The target was the allosteric (dimerisation) domain-containing protein of 2-isopropylmalate synthase LeuA, from Actinomycetota.

Target sequence: MFERPAIISIEESAAEDHTRVAITLSWHDERYRGEAVGLSDPALRPRLVGEATLRAVEQVAHNRIRLRLGAVATTDLGPSQVAMAQVELDGDNGPFVGSALLKDRDASAATVRAVLDAINRRLEQVL

Starting minibinder sequence: SEEEEKPKKLLRIAIRVFYEKKGIKLSEKEIDEKMKSDEAKEILKQLIEEYKKGNEPVSSDANRKIKAFVNQ

In silico complex, binder last:
């Protein structure tokens, strides 16, 4: 079974004119950080989380892959909420889709897990 | 235009924020000088293209390029 990068931290800060998100992942006892900045708009928060996650994954892969975020969303699925992410990888047929259930209504953590879910099989091929 | 204003504002903010993380507070004039570089202009072009596609000024490639630009 392929070992997957683990979430160490999700840091979110909002200033008057911008929002910053930083994601730290762990892989083989090393830590890898990705960041994203956007204009202040609460609707952008899920996309910033997804962007920062991809930047962290690219660090895990030592920039051997180039990833783009297509979309992120949260939706109801029966009694549950599900985060979904669409990710594109340069040089591969895509897009790749991943999902994760929200746990304790934590949309940010679920978004990170959905992004990782979208690319985990392709990441296995690179790591 | 608005299609250029938002991407430009984002790039200015991103430059400021990344330098502040390094302990360097840029003046508006210093940010203006950074914005004149060929690399910054290319990043801005990418941000504008993404905005025209309906994406707010945040793109998969632009954040990586901004970080690399700042760390020069």
């Amino acid at each position: 079974m392929f070992e997957r990068p683990a979430i160490i931290s999700i840091e979110e800060s909002a200033a008057e004119d911008h929002t910053r998100v930083a994601i730290t992942l762990s892989w083989h006892d090393e830590r890898y950080r990705g960041e994203a900045v956007g204009l202040s708009d609460p609707a952008l928060r899920p996309r910033l989380v997804g962007e920062a996650t991809l930047r962290a994954v690219e660090q895990v892969a030592h920039n051997r892959i180039r990833l783009r975020l297509g979309a992120v969303a949260t939706t109801d699925l029966g009694p549950s909420q599900v985060a979904m992410a669409q990710v594109e990888l340069d040089g591969d047929n895509g897009p790749f889709v991943g999902s994760a259930l929200l746990k304790d209504r934590d949309a940010s953590a679920a978004t990170v897990r959905a992004v990782l879910d979208a690319i985990n099989r392709r990441l296995e091929q690179v790591l | 235009s608005e299609e250029e204003e938002k991407p430009k504002k984002l790039l200015r903010i991103a430059i400021r924020v990344f330098y502040e993380k390094k302990g360097i507070k840029l003046s508006e004039k210093e940010i203006d000088e950074k914005m004149k570089s060929d690399e910054a202009k290319e990043i801005l072009k990418q941000l504008i293209e993404e905005y025209k596609k309906g994406n707010e000024p945040v793109s998969s490639d632009a954040n990586r390029k901004i970080k690399a630009f700042v760390n020069q």

Every structure and binding outcome here was computed, and none was measured.

The first mutant put tyrosine in place of the binder's Pro57. Think of this swap as a large upgrade to predicted binding. The loop proline had made no steady contact, whereas tyrosine hydrogen-bonded to the target's Arg47 and rested against its Arg47, Leu48 and Glu51. A broad ring with a polar tip probably suited this mix of greasy and charged side chains. Contacts along binder helix 1 also shifted, with its Glu20 gaining a salt bridge to target Arg20. This mutant became the template, the best design so far, on which further swaps were made.

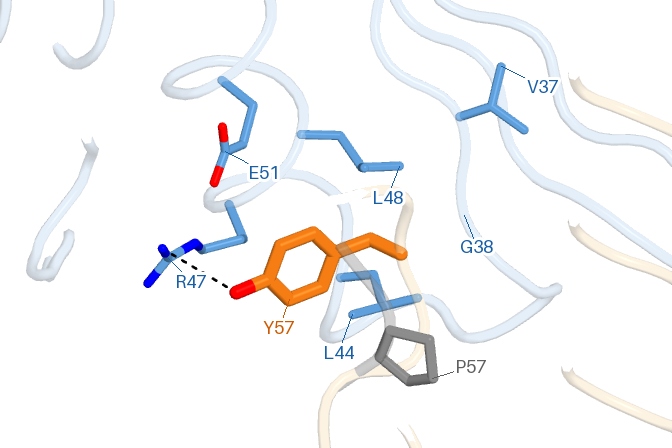
Tyrosine (orange) in place of Pro57 (gray), with target residues in blue, including Arg47, Leu48 and Glu51. The close-ups each come from a single predicted structure, whose polar contacts are dashed; a bond that most other predictions lack is treated as absent in the text.

Next came lysine in place of Arg12, in binder helix 1. The way I see it, this was a non-event for predicted binding. Neither side chain kept contact with the target, and both carried a positive charge, so little changed. The template kept arginine.

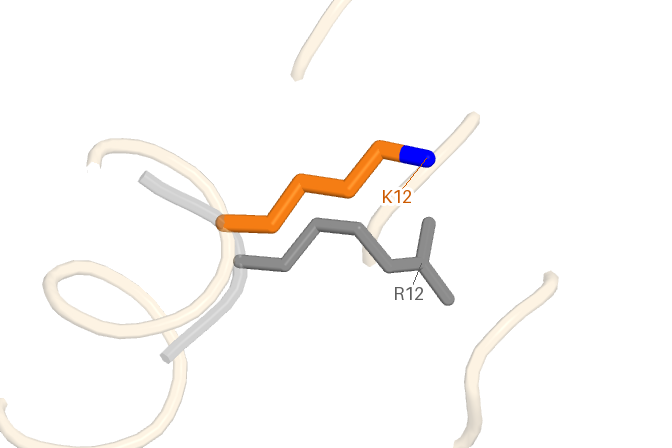
Lysine in place of Arg12, with no target residue close enough to draw.

With glutamate in place of Asn63, in binder helix 4, the target was predicted to be bound worse than by the template. Asparagine had leaned on target Arg55, but glutamate only grazed it, despite their opposite charges. Binder Glu20 lost its salt bridge, and binder Arg64 its hydrogen bond to the backbone of target Leu67. New bonds from binder Lys21 and Tyr57 apparently did not compensate, and the swap was dropped.

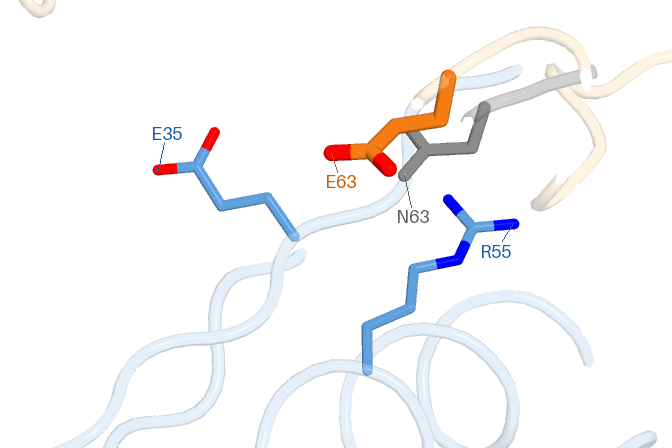
Glutamate in place of Asn63, shown with target Glu35 and Arg55.

A double mutant put aspartate in place of Ser60 and alanine in place of Lys67, both in binder helix 4. Think of the pair as a large downgrade to modelled binding. Serine had hydrogen-bonded to target Glu51; aspartate instead formed a salt bridge with target Arg55 but sat near the like charge of target Glu58. Alanine gave up lysine's faint touch on target Gln59, and binder Asn63 and Arg64 also lost contacts. The blame could not be divided between the swaps, and neither was kept.

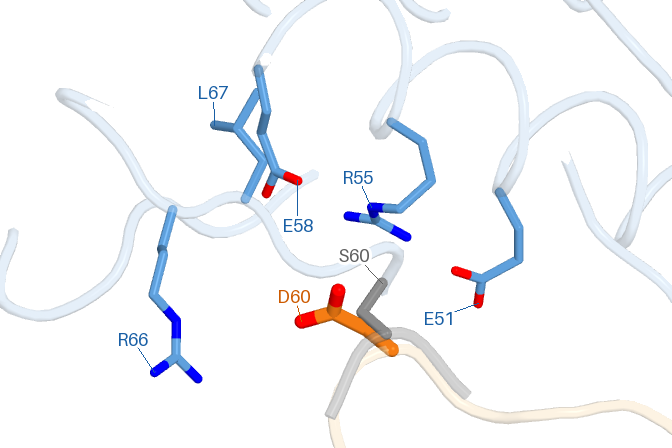
Aspartate in place of Ser60, with target residues including Glu51, Arg55 and Glu58.

Isoleucine in place of Arg64, on the same binder helix, was, as I see it, a large loss for predicted binding. Arginine had made a salt bridge with target Glu58 and a hydrogen bond to the backbone of target Leu67. Isoleucine kept only the packing against target Arg66. Those polar bonds seemed to be worth much more than relief from having two arginines close together, and the template was unchanged.

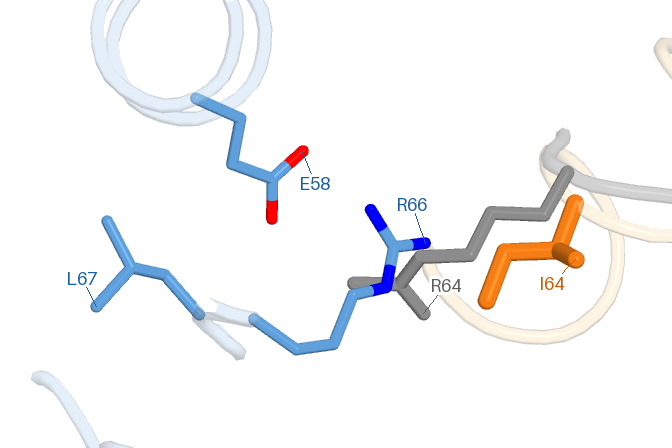
Isoleucine in place of Arg64, beside target Glu58, Arg66 and Leu67.

With leucine in place of Lys6, in binder helix 1, the target was expected to be held less well than by the template. Both side chains lay against target Leu39, so the contacts did not explain the difference. Lysine stayed.

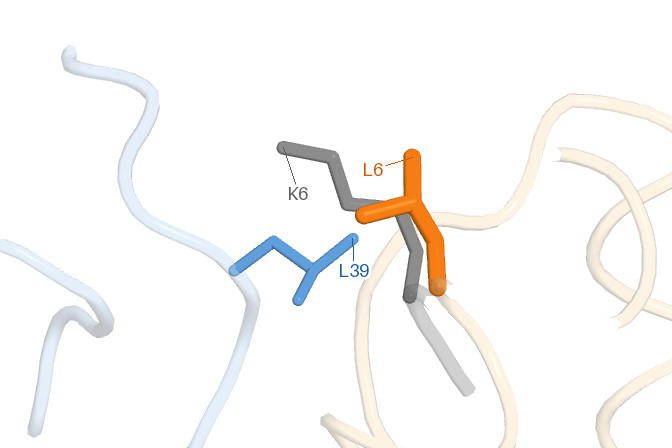
Leucine in place of Lys6, next to target Leu39.

Think of valine in place of the binder's Ser60 as a downgrade to computed binding. Valine pressed against target Arg55 and Arg68, but it had no hydroxyl to keep serine's hydrogen bond with target Glu51. Binder Asn63 also came off target Arg55. Nonpolar packing appeared to be a poor substitute for a small polar side chain here, and the swap was discarded.

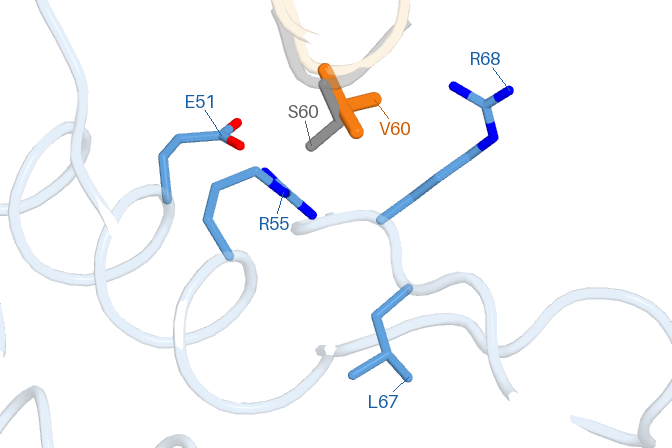
Valine in place of Ser60, among target Glu51, Arg55, Leu67 and Arg68.

Another mutant carried asparagine in place of Asp61, in binder helix 4. To my eye, it made no real difference to predicted binding. Aspartate's salt bridge with target Arg68 disappeared, and asparagine found no lasting partner. That bridge probably contributed little, as often happens when water competes for the charges. The template kept aspartate.

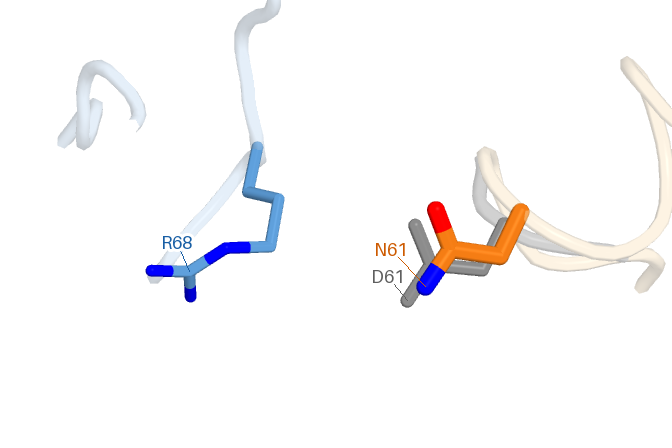
Asparagine in place of Asp61, near target Arg68.

Following a swap to lysine in place of the binder's Tyr57, the target was predicted to be bound far worse than by the template. The binder could no longer be placed with confidence, so there were no new contacts to interpret. Plausibly, lysine could not replace the ring's packing on target Arg47, Leu48 and Glu51, and its charge was unwelcome beside that arginine. Tyrosine was retained.

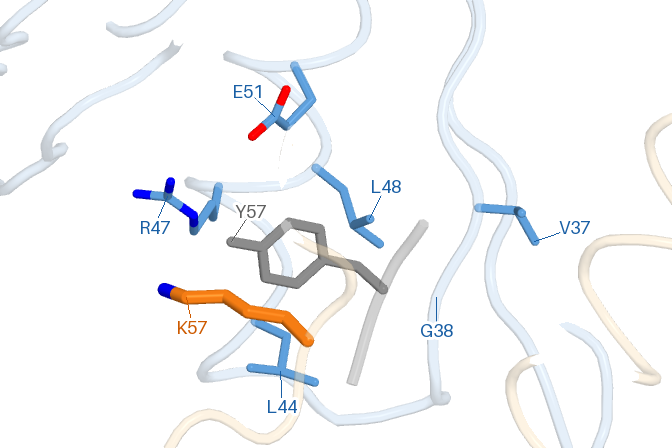
Lysine in place of Tyr57, with target residues including Arg47, Leu48 and Glu51.

Think of glutamate in place of the binder's Ser60 as a step down in predicted binding. It reached target Arg68, but lost the hydrogen bond to target Glu51 and brought negative charge near target Glu58. Binder Asn63 let go of target Arg55, and binder Arg64 of the target's Leu67 backbone. Since neutral valine had also fared worse, repulsion was unlikely to be the whole story; serine's size and hydroxyl probably mattered too. Serine stayed.

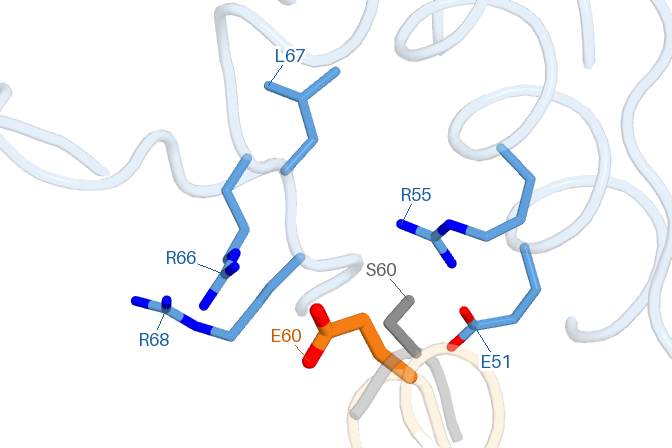
Glutamate in place of Ser60, with target residues including Glu51, Arg55 and Arg68.

The way I see it, leucine in place of the binder's Tyr57 was a loss for modelled binding. Leucine gave up tyrosine's hold on target Arg47, Leu48 and Glu51 and merely brushed target Leu39. The binder shifted on the target, rearranging its helix 1 contacts and losing the salt bridge from its Glu20 to target Arg20. Hydrophobicity alone did not seem enough at this position, and the template stood.

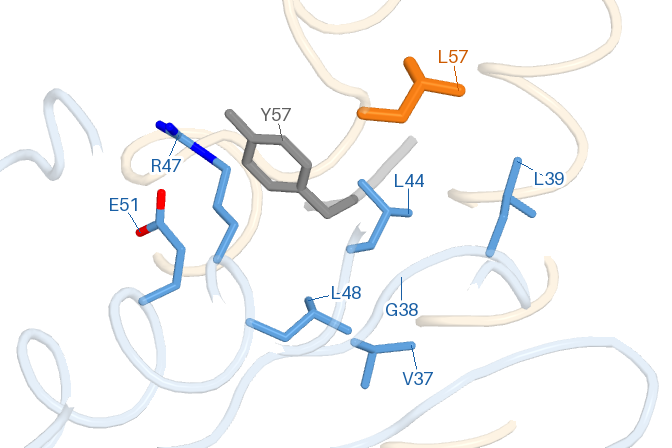
Leucine in place of Tyr57, with target residues including Leu39, Arg47 and Leu48.

With tyrosine in place of Lys9, in binder helix 1, the computed hold on the target was weaker than the template's. Lysine had rested against target Asp17, and tyrosine kept that contact while adding a hydrogen bond to it. The contacts did not account for the decline, a reminder that an extra hydrogen bond guarantees nothing. The swap was set aside.

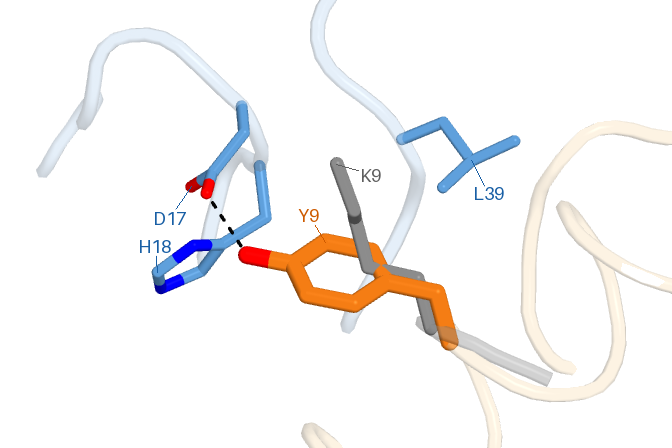
Tyrosine in place of Lys9, beside target Asp17, His18 and Leu39.

Think of phenylalanine in place of Leu10, also in binder helix 1, as a severe downgrade to predicted binding. Leucine had nestled against target Val37, Gly38 and Leu39, while the mutant yielded no trustworthy arrangement of the complex. The larger, rigid ring may not have fitted against this target strand. Leucine remained.

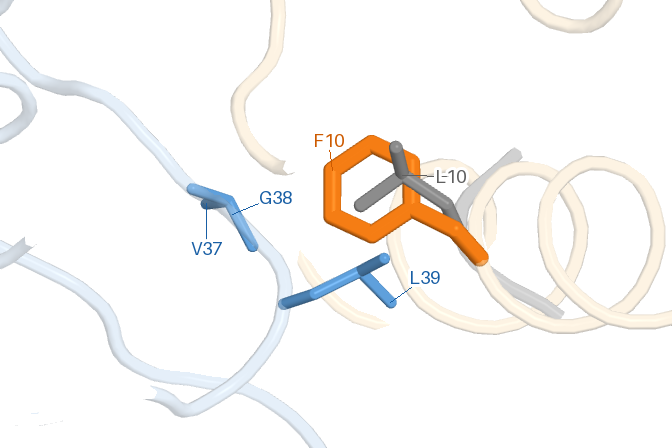
Phenylalanine in place of Leu10, with target Val37, Gly38 and Leu39.

Methionine in place of Tyr51, in binder helix 3, was, as I read it, a gain for predicted binding. Both residues lay against target Leu39. Elsewhere, binder Lys9 gained contact with that leucine and binder Lys21 formed a salt bridge with target Glu35, while binder Glu56 left target Leu44. Flexible methionine may have let the neighbouring parts settle better, though its own contact did not explain the gain. This mutant became the template.

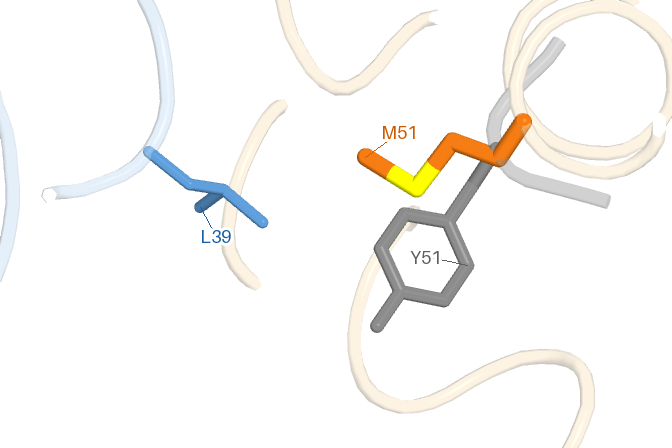
Methionine in place of Tyr51, next to target Leu39.

With lysine in place of Arg16 in binder helix 1 and histidine in place of Asn63 in helix 4, the target was predicted to be bound better than by the template. Arginine had only skimmed target Asp17, and lysine made no steady contact; histidine, like asparagine, rested on target Arg55. That target arginine traded hydrogen bonds to the backbone of binder Val58 and Ser59 for one to binder Ser60. The serine's backbone also bonded to target Glu51, and binder Glu56 regained target Leu44. Neither swap could be credited alone, and both entered the template.

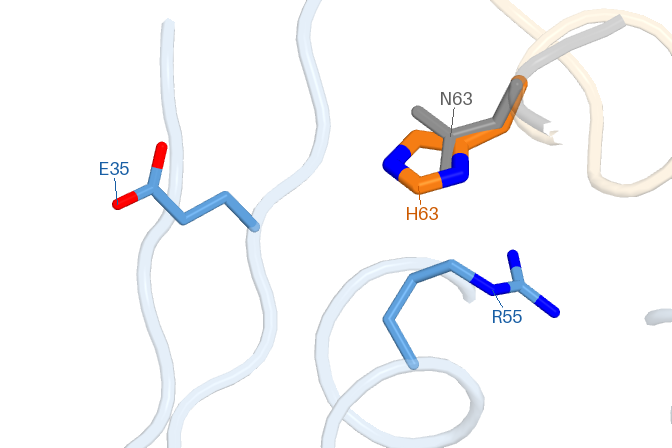
Histidine in place of Asn63, shown with target Glu35 and Arg55.

Think of proline in place of the binder's Tyr57, a return to the starting residue, as a large downgrade to modelled binding. Proline now touched target Arg47 and Leu48, but lacked tyrosine's hydrogen bond and its contact with target Glu51. Binder Glu56 lost its backbone pairing with target Leu39, and target Arg55 switched back from binder Ser60 to the binder's Val58 and Ser59 backbone. Tyrosine thus seemed to support the surrounding loop as well, and it was kept.

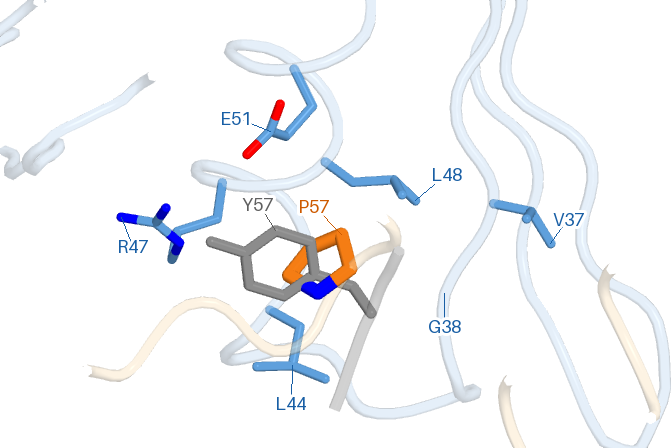
Proline in place of Tyr57, with target residues including Arg47, Leu48 and Glu51.

The way I see it, leucine in place of Ile13, in binder helix 1, was a loss for predicted binding. Isoleucine had covered target Asp17 and His18, whereas leucine met target His18 and Val37. Binder Glu56 also moved away from target Asp41 and Leu44. The two side chains are the same size, so their branching probably made the difference. The template kept isoleucine.

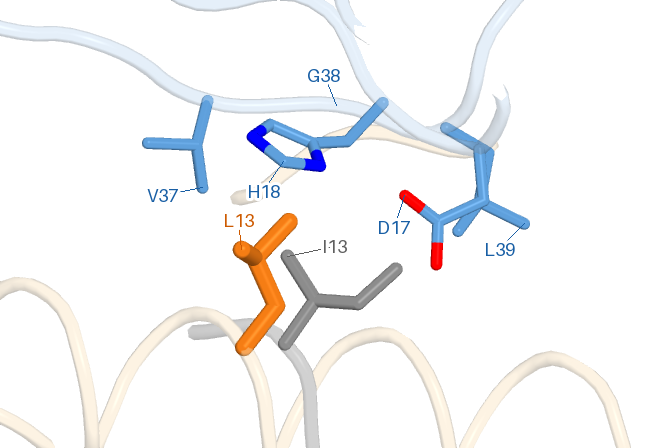
Leucine in place of Ile13, with target residues including Asp17, His18 and Val37.

The best design overall carried lysine in place of Arg16, methionine in place of Tyr51, tyrosine in place of Pro57 and histidine in place of Asn63. It was predicted to bind far better than the starting design, with a confidently modelled interface.

Final sequence: SEEEEKPKKLLRIAIKVFYEKKGIKLSEKEIDEKMKSDEAKEILKQLIEEMKKGNEYVSSDAHRKIKAFVNQ

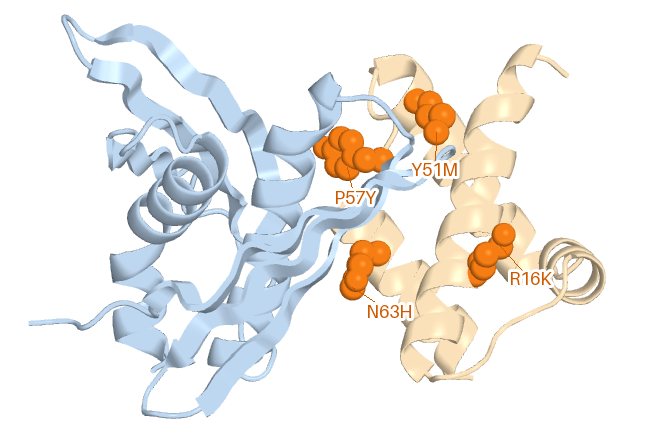
The whole final complex, with the target pale blue, the binder pale orange and the side chains that differ from the start as orange spheres.

Above all, the predictions favored tyrosine at binder position 57, lying across target Arg47, Leu48 and Glu51 and hydrogen-bonding to the arginine. On either side, the backbone of binder Glu56 and Val58 paired with the target strand at Leu39 and Val37. In binder helix 4, they favored a small hydrogen-bonding serine at 60 for target Glu51, and a long, positive arginine at 64 for target Glu58 and the Leu67 backbone. In binder helix 1, they favored leucine at 10 against the target strand and isoleucine at 13 against target Asp17 and His18, along with lysines at 6 and 9. Methionine was preferred at binder position 51, while binder Lys16 and His63 were supported only as a pair.

The predictions tolerated conservative swaps at binder positions 12 and 61. They argued against proline, lysine or leucine at 57, valine or an acidic side chain at 60, glutamate at 63, isoleucine at 64, aromatic rings at 9 or 10, and leucine at 6 or 13.